Biochemist: The target is a response regulator receiver and ANTAR domain protein from Pseudomonadota.

Target sequence: MLRVLLVNDTEKPIGELRMALSVQGYDILAEVATPHALLAAVEGQRPDVVIIDTESPSRDTLEQLAVMNTHAPRPVVMFTQDADQQLIRAAVGAGVTAYVVDGLAPAKLAPIIEAALARFAEESRLRQRLAEVEQKLSDRKLIDRAKGLLMDKRQMSEAAAYDTLRSQAMKQGAKLADIAKQIIAMADLLG

Starting minibinder: MTFKEAFKKLDATLIFTYKDKIYYSKDADEIKFGDDSLILKFKDGDEEIELDYSYAKVALVIV

Structural biologist: Every structure and binding effect here is computed, and none is measured.

Biochemist: What does A56E+K57E do to the binder?

Structural biologist: It is computed to be unfavorable. In the starting design, loop residue A56 makes a backbone hydrogen bond to target R119, while K57 only grazes target V92 and E123. The variant has no reliable placement. Adjacent negative charges near E123 may be repelled.

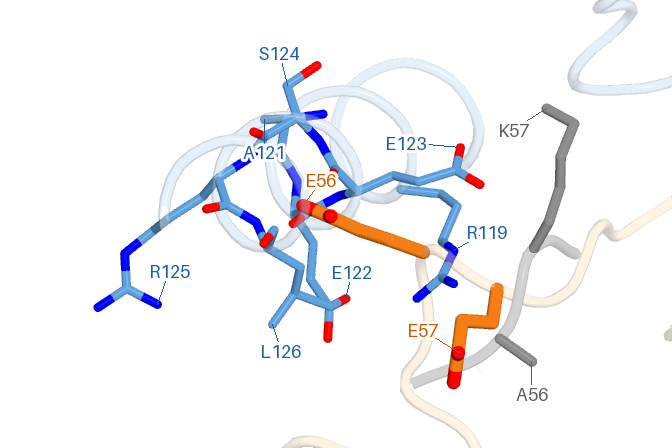
A56E+K57E overlaid on the earlier pose near target R119 and E123, with old side chains gray, new ones orange and target residues blue. Each close-up shows one of several predicted models, with close polar atoms joined by dashes; the text goes by what most predictions agree on, which may be fewer bonds.

Biochemist: How about I22D+V58K?

Structural biologist: That ranks lower. Binder I22, in strand 2, rests against target R89, and V58, in strand 6, against target R119. The new pose is uncertain, but arginine's long stem offers a nonpolar surface that may suit these residues better than charged ones.

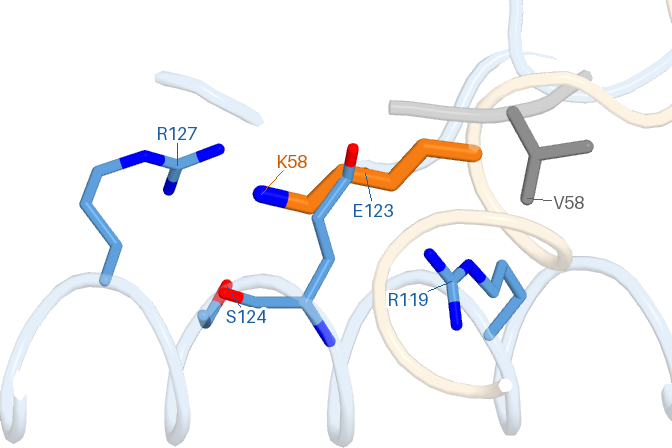
V58K overlaid on the earlier pose near target R119 and E123.

Biochemist: And F3Y+V63E?

Structural biologist: The ranking is essentially unchanged. Binder F3, in helix 1, lies against target A115 and R119. Tyrosine keeps those contacts, and its hydroxyl can account for a new hydrogen bond to the target's T97 backbone. Position 63 stays peripheral, while binder M1 and V61 lose contact with target P111 and I88, possibly offsetting that bond. The start remains the working design.

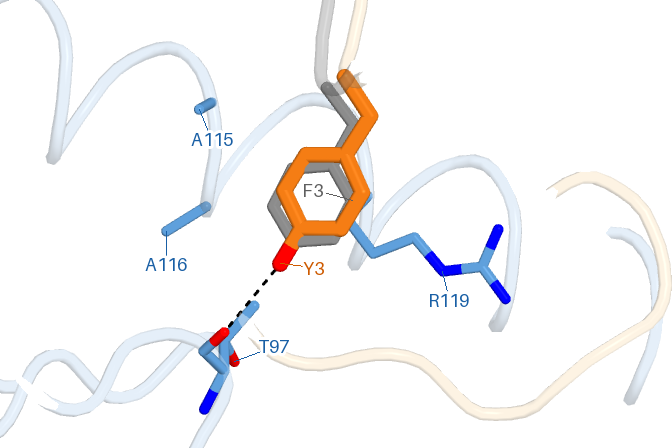
F3Y beside target T97, A115, A116 and R119.

Biochemist: What comes of F3H+A59G?

Structural biologist: A predicted loss, with no dependable pose. Histidine is more polar than the phenylalanine it replaces, and glycine removes the methyl group that binder A59 sets against target V92. Glycine could also loosen strand 6.

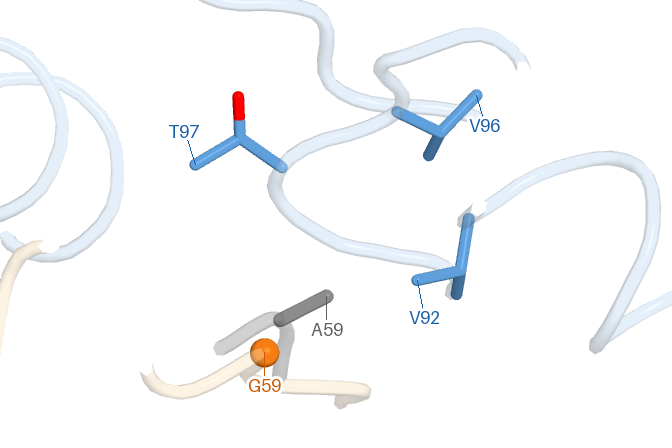
A59G overlaid on the earlier pose near target V92, V96 and T97.

Biochemist: What about I22L+A56L?

Structural biologist: It is expected to be a weaker binder, and its placement is unresolved. Leucine branches differently from isoleucine, which could alter the fit against target R89. At binder position 56, it adds bulk where the backbone bonds to target R119. Either might be responsible.

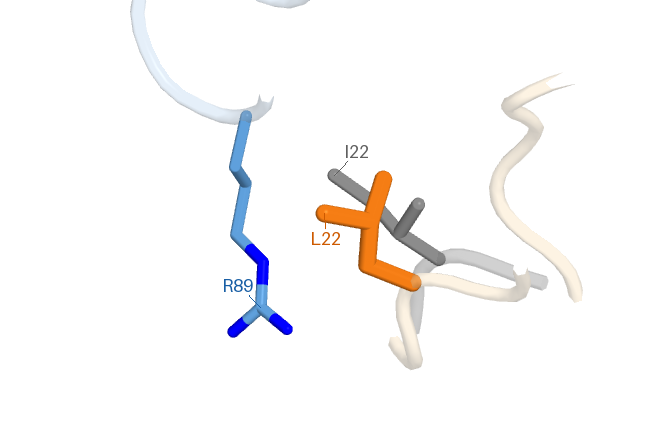
I22L overlaid on the earlier pose beside target R89.

Biochemist: How does K9R+K57R compare?

Structural biologist: It ranks about level, so neither mutation is kept. Binder K9, in helix 1, only brushes target P111, and K57 is similarly marginal. Both arginines preserve the charge, and neither makes a lasting contact.

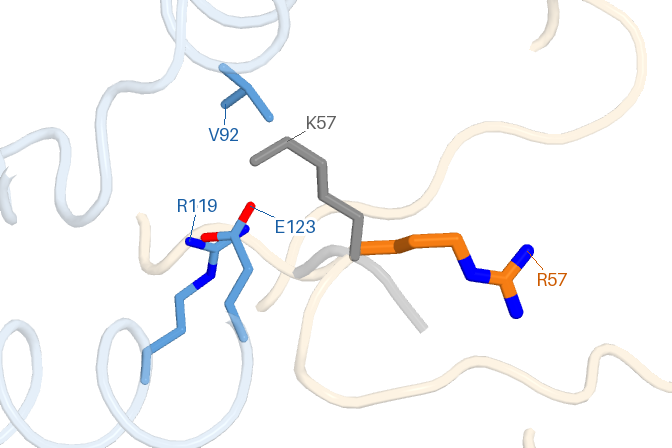
K57R with target V92, R119 and E123.

Biochemist: And F3Y+L60N?

Structural biologist: That pair is computed to be unfavorable. Binder L60 pairs its backbone with target T97 and Y99 and touches A98, joining strand 6 to the target's sheet. No trustworthy pose emerges. Since F3Y was tolerated earlier, I suspect asparagine, which is polar and less suited to strands.

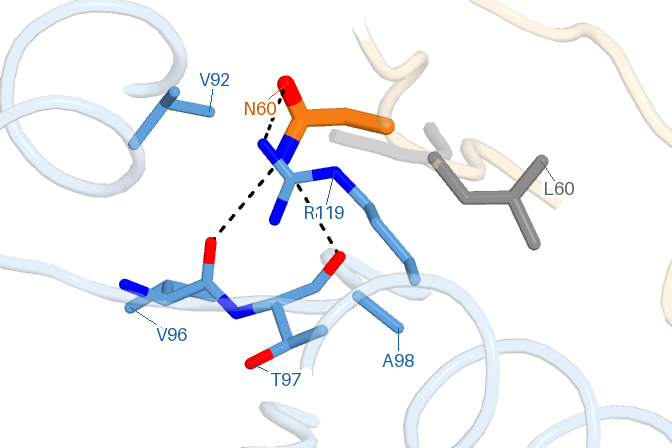
L60N near target T97, A98 and R119.

Biochemist: What happens with F3H+Y53V?

Structural biologist: There is no clear predicted change, and the starting design stays. The pose is uncertain, so I cannot say whether histidine keeps the contacts with target A115 and R119, or whether the binder loop at 53 still bonds through its backbone to R119. The contacts don't explain this tie.

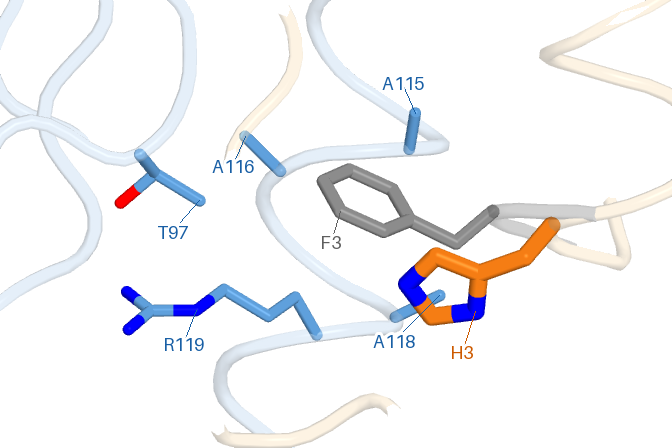
F3H near target T97, A115, A116 and R119.

Biochemist: And F3L+A56G?

Structural biologist: This variant ranks lower and cannot be placed with confidence. Leucine takes away the binder's aromatic ring beside target A115 and R119, while glycine may make the loop that bonds to R119 too flexible.

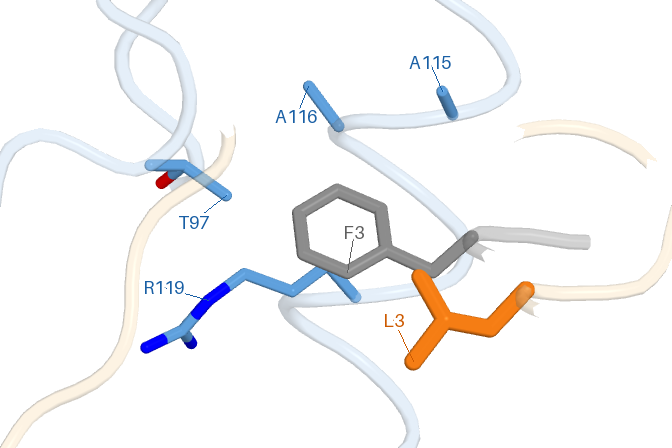
F3L near target T97, A115, A116 and R119.

Biochemist: What does D29K+K57R give?

Structural biologist: A large predicted gain, and it becomes the working design. Binder R57 now lies against target E123, an acidic partner suited to arginine. The binder's V58 backbone gains a hydrogen bond to E123, and F3 extends its contacts to target T97 and A116. Position 29, in strand 3, makes no steady target contact before or after. Since K57R brought no gain alongside K9R, D29K may help indirectly or the pair may cooperate.

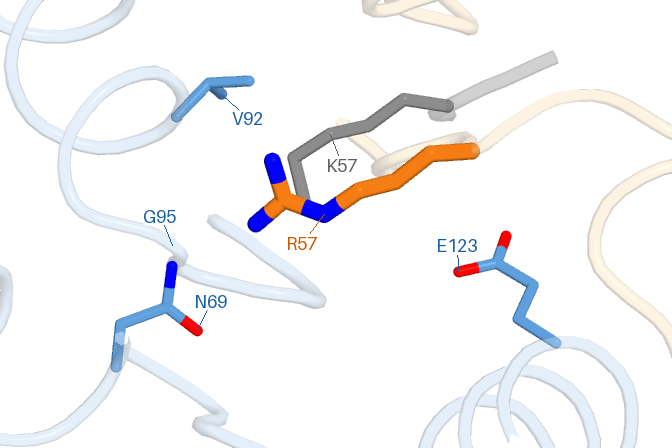
K57R with target N69, V92, G95 and E123.

Biochemist: On that background, what about F3Y+Y24S?

Structural biologist: It is expected to be a stronger binder and takes over as the working design. Binder Y3 keeps the ring contacts and adds the hydrogen bond to the target's T97 backbone. In strand 2, Y24 had bonded to target Q85 at the start but by now only skims Q85 and R89, so serine gives up little. Binder I22 also gains a backbone hydrogen bond to R89. F3Y has not helped in its earlier pairings, so the credit stays with the combination.

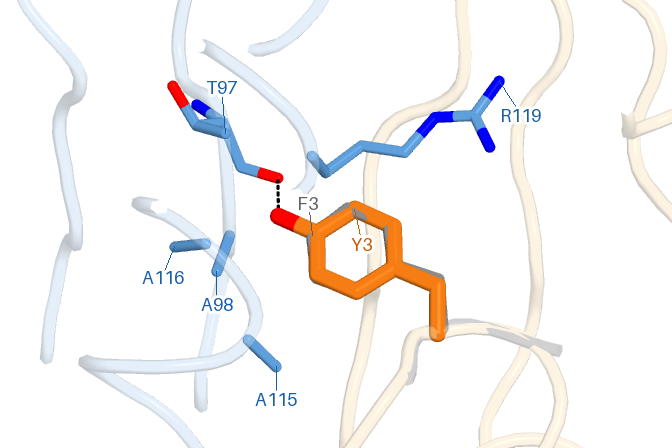
F3Y among target T97, A98, A115, A116 and R119.

Biochemist: How does Y3E+S24F fare?

Structural biologist: It ranks far lower, without a credible pose. Glutamate replaces the binder's ring with a charge beside target A115 and A116, probably a poor match for that nonpolar patch. Phenylalanine also returns bulk to position 24 near target R89, although earlier designs accommodate tyrosine there.

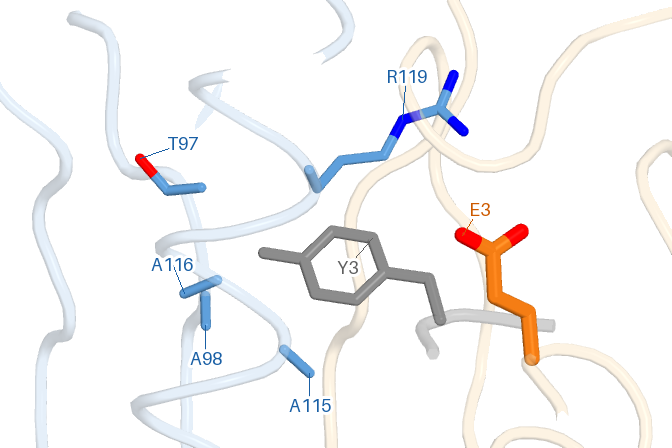
Y3E overlaid on the earlier pose near target T97, A115, A116 and R119.

Biochemist: And D27N+I62M?

Structural biologist: The predicted loss is large. In the working design, loop residue D27 forms a salt bridge with target R89, which neutral asparagine cannot make. Binder I62 pairs its backbone with target Y99 and V101 and nestles against V100, L104 and I112. Flexible methionine may fit less well, but the pose is too uncertain to tell.

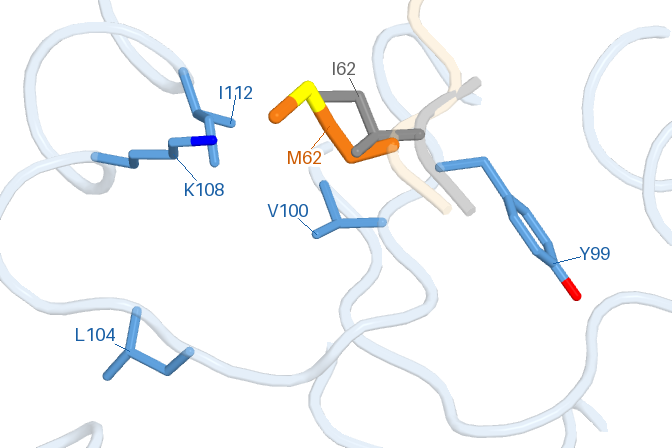
I62M near target Y99, V100, L104 and I112.

Biochemist: What about D27T+V58I?

Structural biologist: It is computed to be strongly unfavorable, with the placement again in doubt. Threonine also removes the binder's charge opposite target R89, and isoleucine enlarges position 58 between target R119 and E123. Both replacements of D27 accompany large losses, which suggests the salt bridge matters, though neither comes alone.

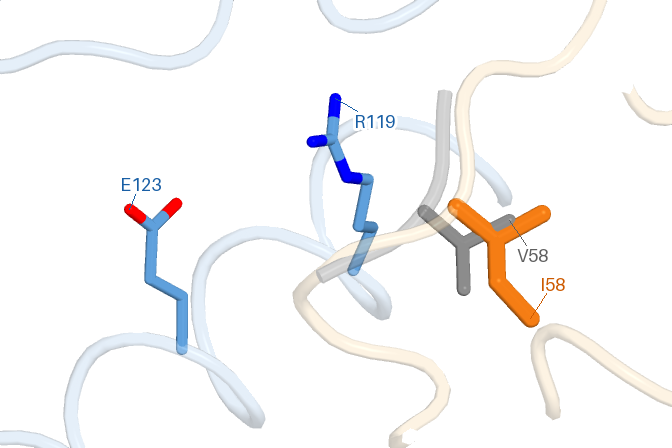
V58I beside target R119 and E123.

Biochemist: What is the result for R57E+V58Y?

Structural biologist: A much weaker binder is expected, and the pose shifts. Binder E57 leaves target E123, plausibly through repulsion, and only brushes V92 and G93. Y58 still touches target R119, but its backbone now bonds there instead of to E123. Binder Y3 loses target T97 and A115. New contacts, including a salt bridge from binder D36 to target R129, apparently don't compensate.

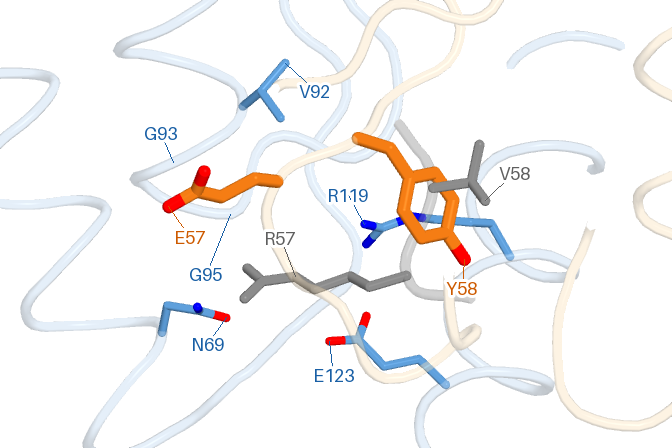
R57E+V58Y with target V92, G93, R119 and E123.

Biochemist: And Y53E+R57E?

Structural biologist: That ranks much lower and has no convincing pose. In the working design, binder Y53 leans on target R119 and hydrogen-bonds to it through both backbone and side chain. Glutamate could pair with arginine but lacks the ring's broad surface. E57 again brings negative charge near target E123, as in the other losing variants with glutamate there.

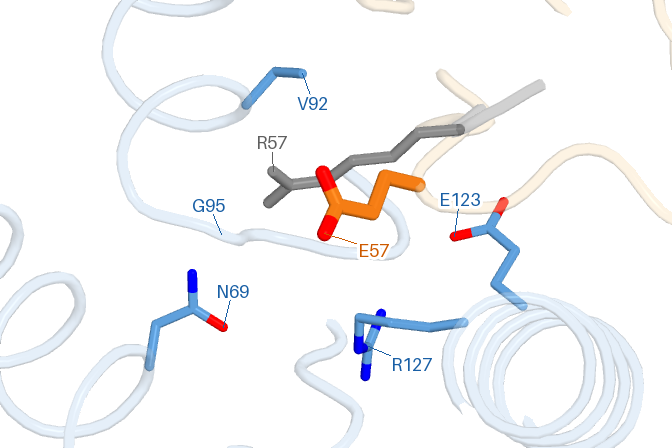
R57E overlaid on the earlier pose near target V92, E123 and R127.

Biochemist: Which design is best overall?

Structural biologist: The one carrying F3Y+Y24S+D29K+K57R. It ranks far higher than the start, and its predicted interface is confident.

Final sequence: MTYKEAFKKLDATLIFTYKDKIYSSKDAKEIKFGDDSLILKFKDGDEEIELDYSYARVALVIV

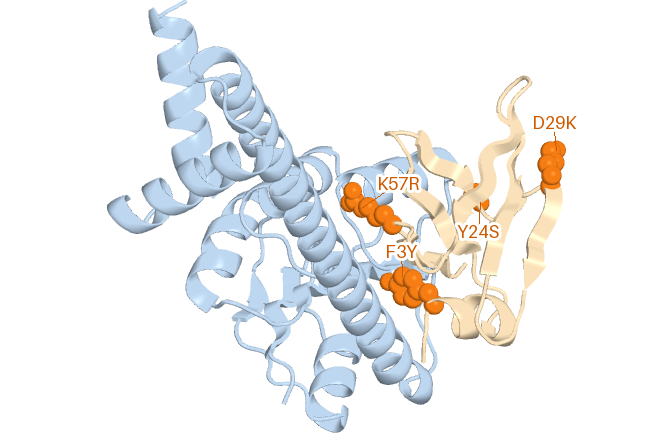
The final complex, with the target pale blue, the binder pale orange and side chains that differ from the start as orange spheres.

Biochemist: What does this target want from a binder?

Structural biologist: The predictions favor a strand that pairs with the target's backbone at T97, Y99 and V101, with nonpolar side chains at binder positions 58 to 62. A59 meets target V92, while L60 and I62 cover the surface around A98, V100, L104 and I112. They also favor an aromatic ring at binder position 3 against target A115, A116 and R119, with tyrosine able to bond to T97.

Around that core, the best model has the binder's acidic D27 and nonpolar I22 at target R89, Y53 and A56 at R119, and basic R57 at E123. It also keeps K29 and a small S24, whose roles the contacts leave unexplained.

The predictions disfavor variants with glutamate at binder position 3 or 57, no charge at 27, larger residues at 58, replacements for A56, or glycine or polar residues in the pairing strand. Because the mutations all come in pairs, each single-position preference is an inference.